# A Nanobody Against a RelE/ParE Family Toxin

The target was a RelE/ParE family toxin from a type II toxin-antitoxin system of Hyphomicrobiales. Its binding site lay mainly on helices, where hydrophobic and charged side chains mingled, and extended onto a strand near the amino terminus.

Target sequence: MECRIVFHAKAEAELEQLYEDIAERASPAVAWNFVVGIRDHCLGLSTFPQRGTERVEIMPGLRIIGYRRAVSIVFAVDGERVLILGIFYAGRNITPELLEERL

Starting nanobody: QWQLVESGGGLVQAGGSLRLSCTASGFTGGLGITAWYRQTAGNEREWVAFITRSGNPNYAKSVKGRFTISRDNAKNTVYLQMNSLKPEDTAVYYCATLPLNISSKGNNHWGQGTPVTVSS

Structure prediction before any mutation:
């Protein structure tokens, strides 16, 4: 059975900001392909949502997967839904304060 | 349920103009980043242009100066104004948008496309 993928509004905004950052630093074509890849990677969680590392030291139930060693995707599984909570550059310090309004 | 529909294609002589439309319904918060691609038989889809949520346009070199992408957020529509058309612009034109809060089966949704034929 497949889980429904739901993006938090702030995760959506982070993805669009990432697009703008990459379009400025590289090119619009590179930026589009990169952010489409991130979205597709998130949607891949629909069939196997228990991927990644559970980060209980940040918050119980929080999981993180990477994309191309450049981006961390933060999510939680809630029944038959996968909630995409944040999309951050790799190496960003992900704290409970960063995510507390998203759960 | 959201839908994405391309329209405005047709047959036109070289040097002519067409305006394509990409219309969506059911999007929370309207269209995000939206792009036009085109495809000829036997080839991969080629990026043509895209426009950011804030309205900043970007173009492939082959169409820059001839094509203009714009958006009307009140109508959930992105347009591609194609001027000074050439036979090499002949293709099926597709729009794509980056909607996020959709069902697991709705990722990277392409419409049916709108064919454009530019005759010599």
């Amino acid at each position: 059975m497949e889980c429904r993928i739901v993006f938090h509004a702030k995760a959506e905004a982070e993805l669009e900001q990432l697009y703008e950052d990459i379009a400025e630093r590289a090119s619009p074509a590179v930026a589009w392909n990169f952010v489409v890849g991130i979205r597709d990677h998130c949607l891949g969680l629909s069939t196997f949502p228990q991927r990644g590392t559970e980060r209980v030291e940040i918050m119980p139930g929080l999981r993180i997967i990477g994309y191309r060693r450049a981006v961390s995707i933060v999510f939680a599984v809630d029944g038959e839904r996968v909630l995409i909570l944040g999309i951050f550059y790799a190496g960003r310090n992900i704290t409970p304060e960063l995510l507390e309004e998203r759960l | 349920q959201w839908q994405l529909v391309e329209s405005g294609g047709g047959l036109v002589q070289a040097g002519g103009s067409l305006r394509l439309s990409c219309t969506a319904s059911g999007f929370t918060g309207g269209l995000g980043i939206t792009a036009w691609y085109r495809q000829t038989a036997g080839n991969e889809r080629e990026w043509v242009a895209f426009i950011t949520r804030s309205g900043n346009p970007n173009y492939a070199k082959s169409v820059k100066g001839r094509f203009t992408i714009s958006r009307d957020n009140a109508k959930n529509t992105v347009y591609l104004q194609m001027n000074s058309l050439k036979p090499e612009d002949t293709a099926v034109y597709y729009c794509a948008t980056l909607p996020l809060n959709i069902s697991s089966k709705g990722n990277n949704h392409w419409g049916q496309g709108t064919p454009v034929t530019v005759s010599s």

None of these binders was made or assayed; all structures and outcomes were computed. Residues are numbered sequentially along each chain, not by an antibody scheme, and belong to the nanobody unless assigned to the target. Each candidate was compared with its parent, the best design up to that point.

## G106P

The G106P candidate's predicted affinity seemed higher than that of the starting design. This CDR3 glycine had made no lasting contact, whereas proline rested against target R39. Elsewhere, S54 gained a hydrogen bond to target E16, and K105 met target D40. Replacing a flexible glycine may have steadied the loop. The candidate became the parent.

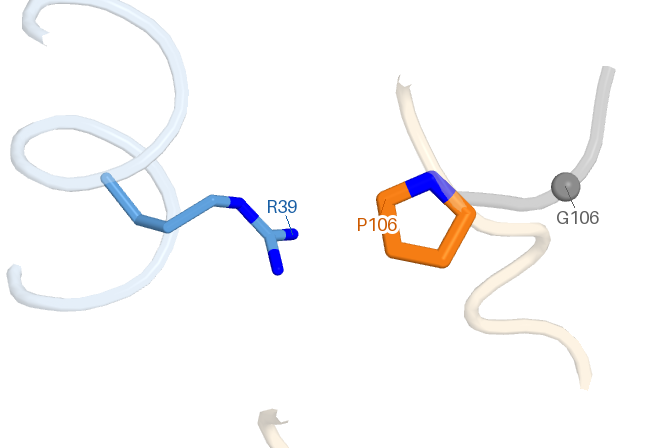
G106P near target R39, with the old binder laid onto the new pose, the old residue gray, the new orange and the target's blue. These views use one predicted model apiece and draw its polar contacts as dashes; some don't hold up in repeat predictions, and the text doesn't count them.

## L98M

Against the target, L98M was predicted to perform on par with the parent. Leucine at this CDR3 position lay against target W32, V35, V36 and R39, and methionine reached the same residues. The largely hydrophobic patch apparently accepted either side chain, and leucine stayed.

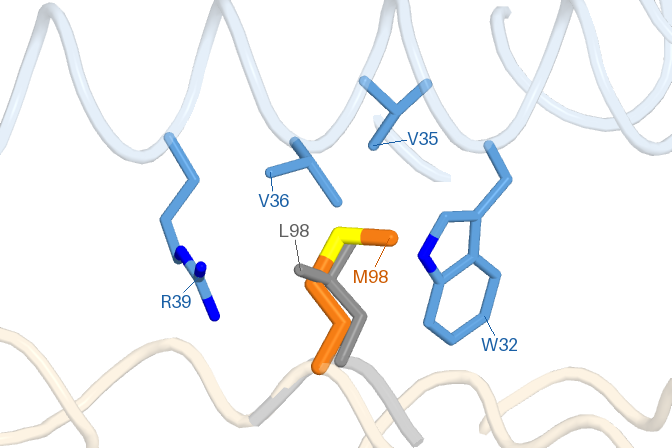
L98M beside target W32, V35, V36 and R39.

## N101S

Modelled binding after N101S was tentatively reduced. The CDR3 asparagine had hydrogen-bonded to target E12 and the backbone of target F7, while serine held no stable contact. Serine was probably too short to replace an amide that can both donate and accept hydrogen bonds. Asparagine was retained.

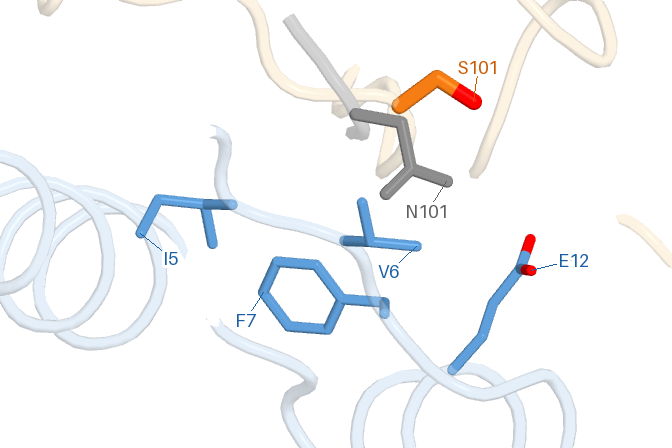
N101S with target I5, V6, F7 and E12.

## T52R

The computed affinity of T52R appeared about the same as the parent's. Threonine in CDR2 had touched target E16 and E20. Arginine kept the former contact and formed a salt bridge with the latter, but S54 lost its hydrogen bond to target E16. Gain and loss may have cancelled, and the parent stood.

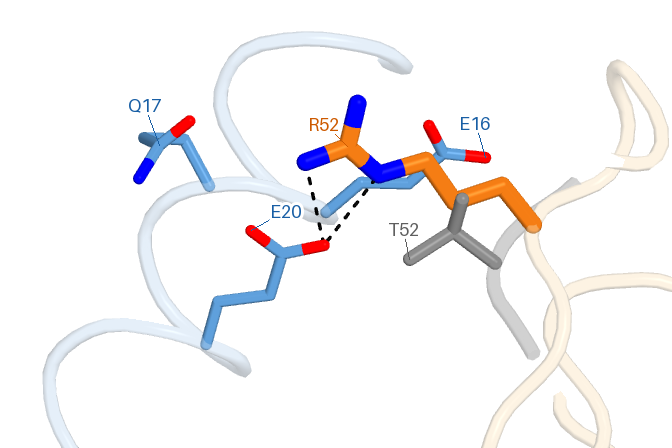
T52R near target E16, Q17 and E20.

## F50I

The F50I candidate was predicted to outperform the parent. Phenylalanine in CDR2 had contacted target Y19 and E20; isoleucine contacted target Y19 and W32. Framework Y37 gained packing and a hydrogen bond with target W32, and W47 reached target A29.

In exchange, T52 left target E20, A96 left target W32, and P99 lost its backbone hydrogen bond to target R39. The smaller, branched side chain may have let the target tryptophan settle closer to the framework. F50I was carried forward.

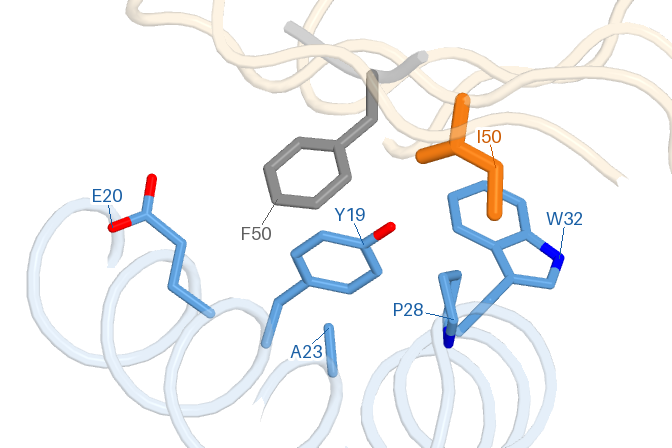
F50I among target Y19, E20, A23, P28 and W32.

## I50M

After I50M, predicted binding appeared weaker. Methionine still touched target Y19 but missed target W32, and the contacts recently gained by Y37 and W47 disappeared. P99 and L100 engaged target R39, evidently without compensating. Compact branching seemed to suit position 50 better than a longer side chain, and isoleucine remained.

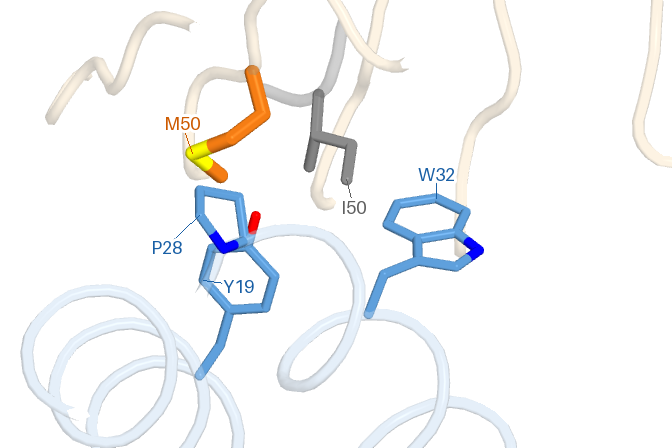
I50M with target Y19, P28 and W32.

## L98I

Compared with the parent, L98I seemed to have higher computed affinity. Both isomers lay against target W32, V35, V36 and R39, so the visible differences were among their neighbours. A96 regained target W32, P99 recovered its backbone hydrogen bond to target R39, and L100 leaned on that arginine, although Y37 lost its packing against target W32. Branching nearer the backbone may have positioned CDR3 more favorably. This candidate became the parent.

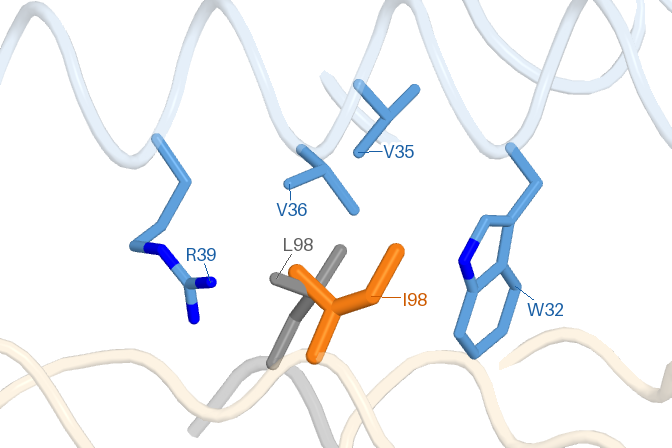
L98I beside target W32, V35, V36 and R39.

## A35L

In the predictions, A35L performed about as well as the parent. Alanine and leucine at this CDR1 position both touched target W32. With leucine, I50 parted from that tryptophan and L100 from target R39, suggesting that extra bulk merely redistributed the packing. Alanine was kept.

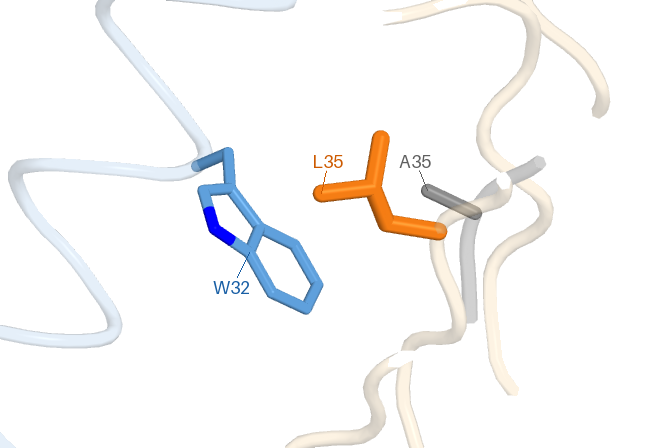
A35L next to target W32.

## R53E

Predicted binding after R53E was, tentatively, unchanged. The CDR2 arginine had formed a salt bridge with target E12, and glutamate put a like charge beside it instead. The backbone hydrogen bond to target E16 survived. The contacts did not explain this tolerance, although salt bridges exposed to water often contribute little. The substitution was not adopted.

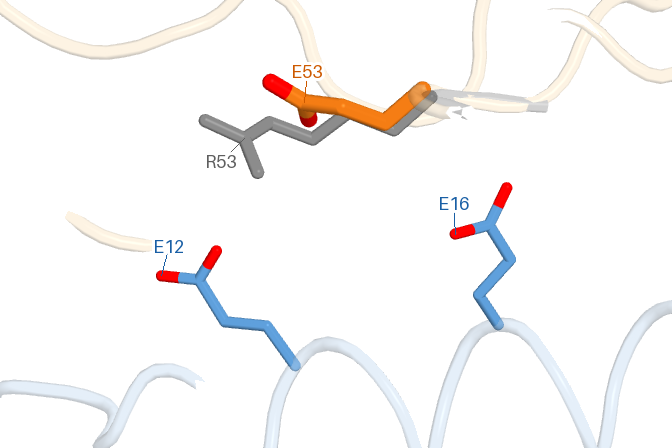
R53E near target E12 and E16.

## P106N

The modelled affinity of P106N seemingly matched the parent's. By now proline only grazed target R39 and L43. Asparagine made no persistent contact, while S104 gained a hydrogen bond to target E2. Proline's earlier advantage may therefore have owed more to the removal of glycine than to its own packing. Proline stayed.

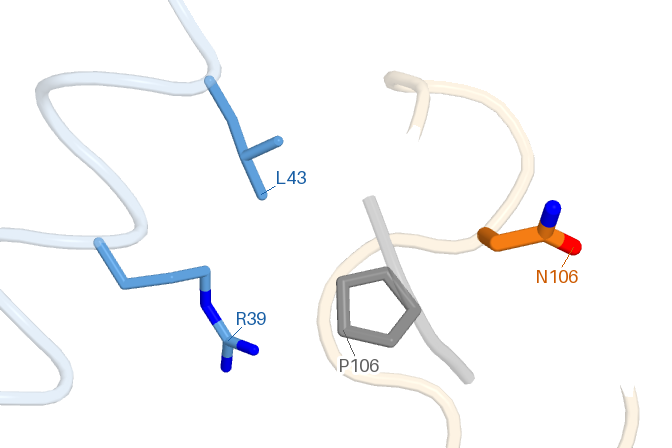
P106N with target R39 and L43.

## A35S

Against the target, A35S was predicted to perform far worse than the parent. Serine touched target W32 as alanine had, but I33 lost target Y19 and W32, and I50 lost target P28. Since the larger leucine had been tolerated, polarity was the likelier cause: a hydroxyl is costly to bury among hydrophobic groups. The candidate was set aside.

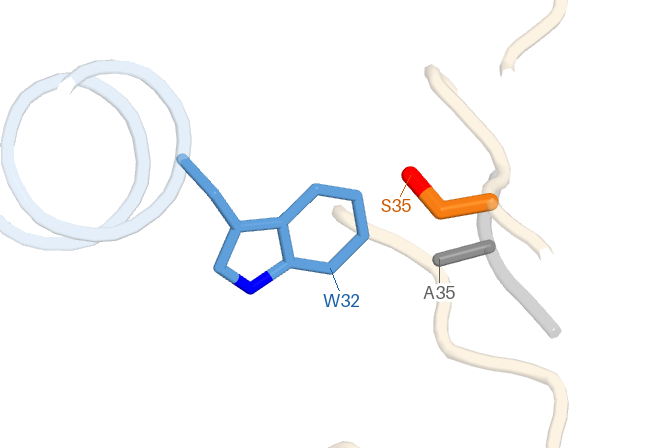
A35S next to target W32.

## N58W

Computed binding after N58W appeared unchanged. The CDR2 asparagine had hydrogen-bonded to target Y19 and touched target P28. Tryptophan gave up the bond and spread across target Y19, E20, A23, E24 and P28. The broader contact perhaps only repaid the lost polar interaction, and asparagine was retained.

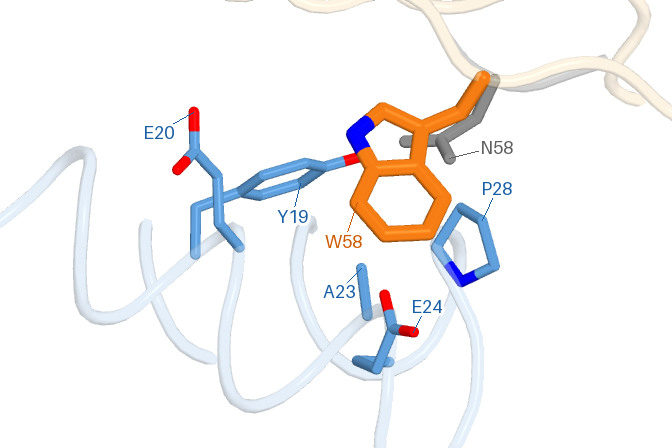
N58W with target Y19, E20, A23, E24 and P28.

## T52R with I50 and I98

On this parent, the predicted affinity of T52R seemed far lower. Threonine had rested against target E16, Y19 and E20; arginine kept only target E20, with a salt bridge. S54 lost its backbone and side-chain hydrogen bonds to target E16, and N56 its bond to target E20, while I33 and Y37 gained some packing.

The previously neutral substitution probably disrupted more of the CDR2 hydrogen bonding here, a reminder that tolerance can depend on the surrounding sequence. Threonine remained.

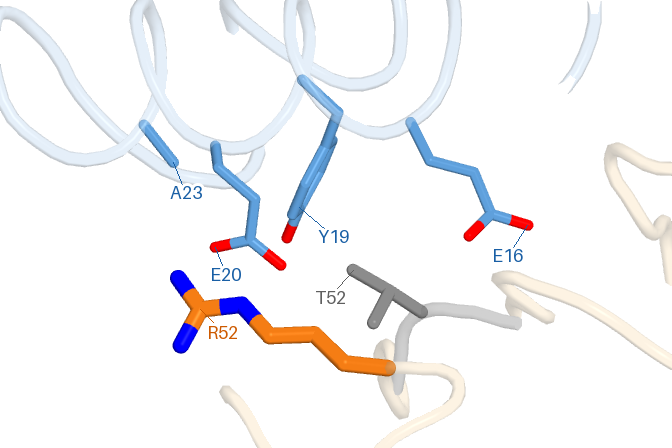
T52R among target E16, Y19, E20 and A23.

## I98G

The I98G candidate fared far worse than the parent in predicted binding. Isoleucine had covered target W32, V35, V36 and R39, but the glycine variant could not be placed reliably on the target. Removing the side chain presumably both stripped away hydrophobic contact and loosened CDR3. Isoleucine was kept.

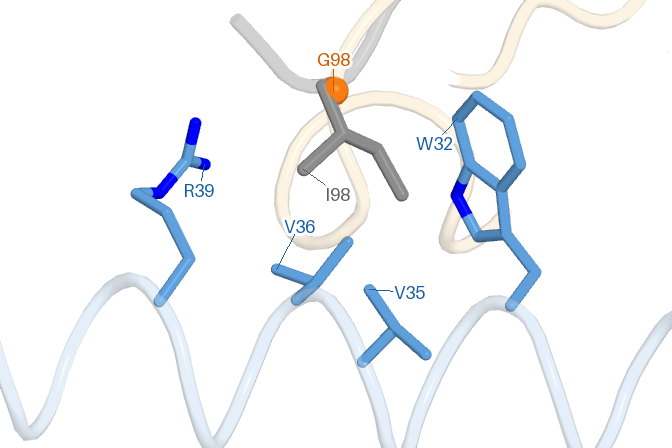
I98G laid onto the earlier design's pose, with target W32, V35, V36 and R39.

## S103T

After S103T, modelled binding looked much the same. This CDR3 serine only brushed target C3 and R4, and threonine found no consistent partner. An added methyl group apparently mattered little at so marginal a contact, and the parent stood.

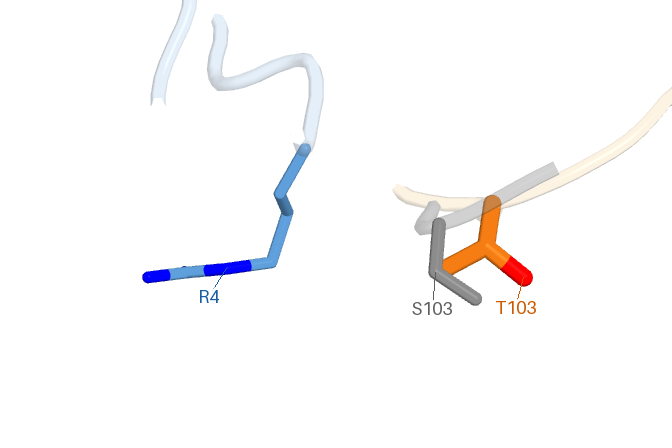
S103T near target R4.

## I102F

The expected affinity of I102F appeared higher than the parent's. Isoleucine in CDR3 had contacted only target L43. Phenylalanine lay against target I5, F7, R39 and L43, and its backbone hydrogen-bonded to that of target I5. L100 exchanged packing on target F7 and L15 for a main-chain bond with target F7. T97 took over the backbone bond to target R39 from P99, which now rested against that arginine.

The ring may have filled the space between helix and strand, aligning CDR3 with the strand's edge. The substitution was carried forward.

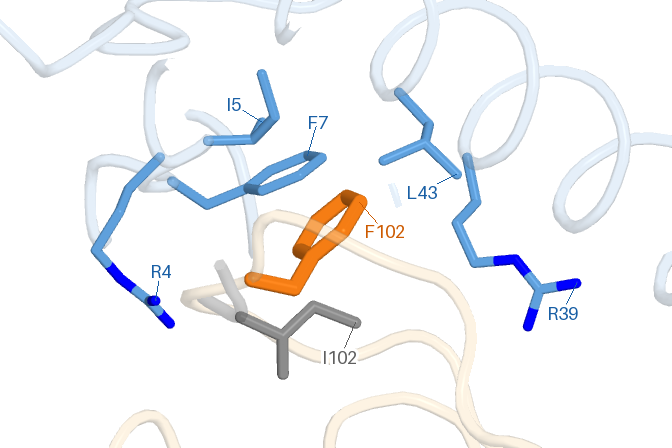
I102F among target R4, I5, F7, R39 and L43.

## S54N

Against the target, S54N was computed to perform far worse than the parent. The CDR2 serine had held target E16 through both backbone and hydroxyl, whereas asparagine scarcely reached it. CDR3 contacts also shifted: T97 and P99 lost target R39, and L100 lost its main-chain bond to target F7, though L100 and N101 made other contacts with that residue. The longer amide probably could not reproduce serine's close fit to the carboxylate. Serine was retained.

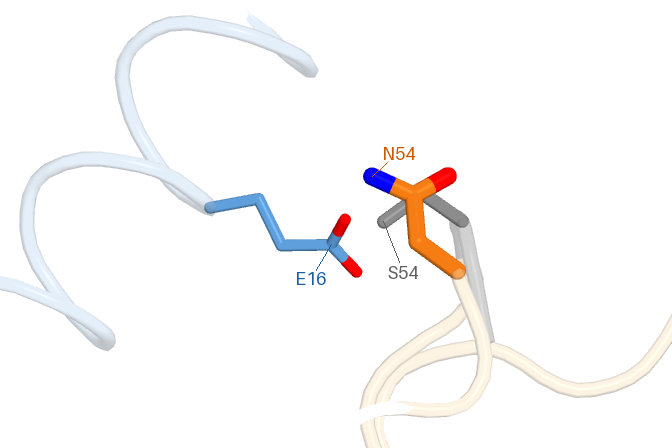
S54N beside target E16.

## The resulting design

The best candidate combined F50I, L98I, I102F and G106P. Its interface was modelled with confidence, and its predicted binding was far better than that of the starting design.

Final nanobody: QWQLVESGGGLVQAGGSLRLSCTASGFTGGLGITAWYRQTAGNEREWVAIITRSGNPNYAKSVKGRFTISRDNAKNTVYLQMNSLKPEDTAVYYCATIPLNFSSKPNNHWGQGTPVTVSS

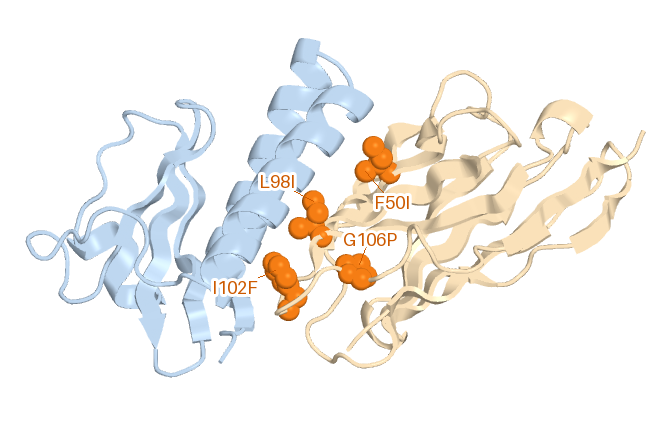
The final complex, with the target pale blue, the binder pale orange and the side chains that differ from the start as orange spheres.

## What the target favored

The predictions favored a hydrophobic surface over target Y19, P28, W32, V35 and V36, supplied by binder I33, A35, W47, I50, A96 and I98. Isoleucine was the best residue tried at 50 and 98, and position 35 called for a nonpolar side chain. Toward the target strand, they favored an aromatic ring at 102 and asparagine over serine at 101. Opposite target E16 and E20, they favored keeping the small hydroxyl residues T52 and S54.

Positions 53, 58 and 103 tolerated the substitutions tried, and proline or asparagine served at 106. For predicted binding, the choices to avoid were glycine at 98 or 106, serine at 35 or 101, phenylalanine or methionine at 50, arginine at 52 and asparagine at 54.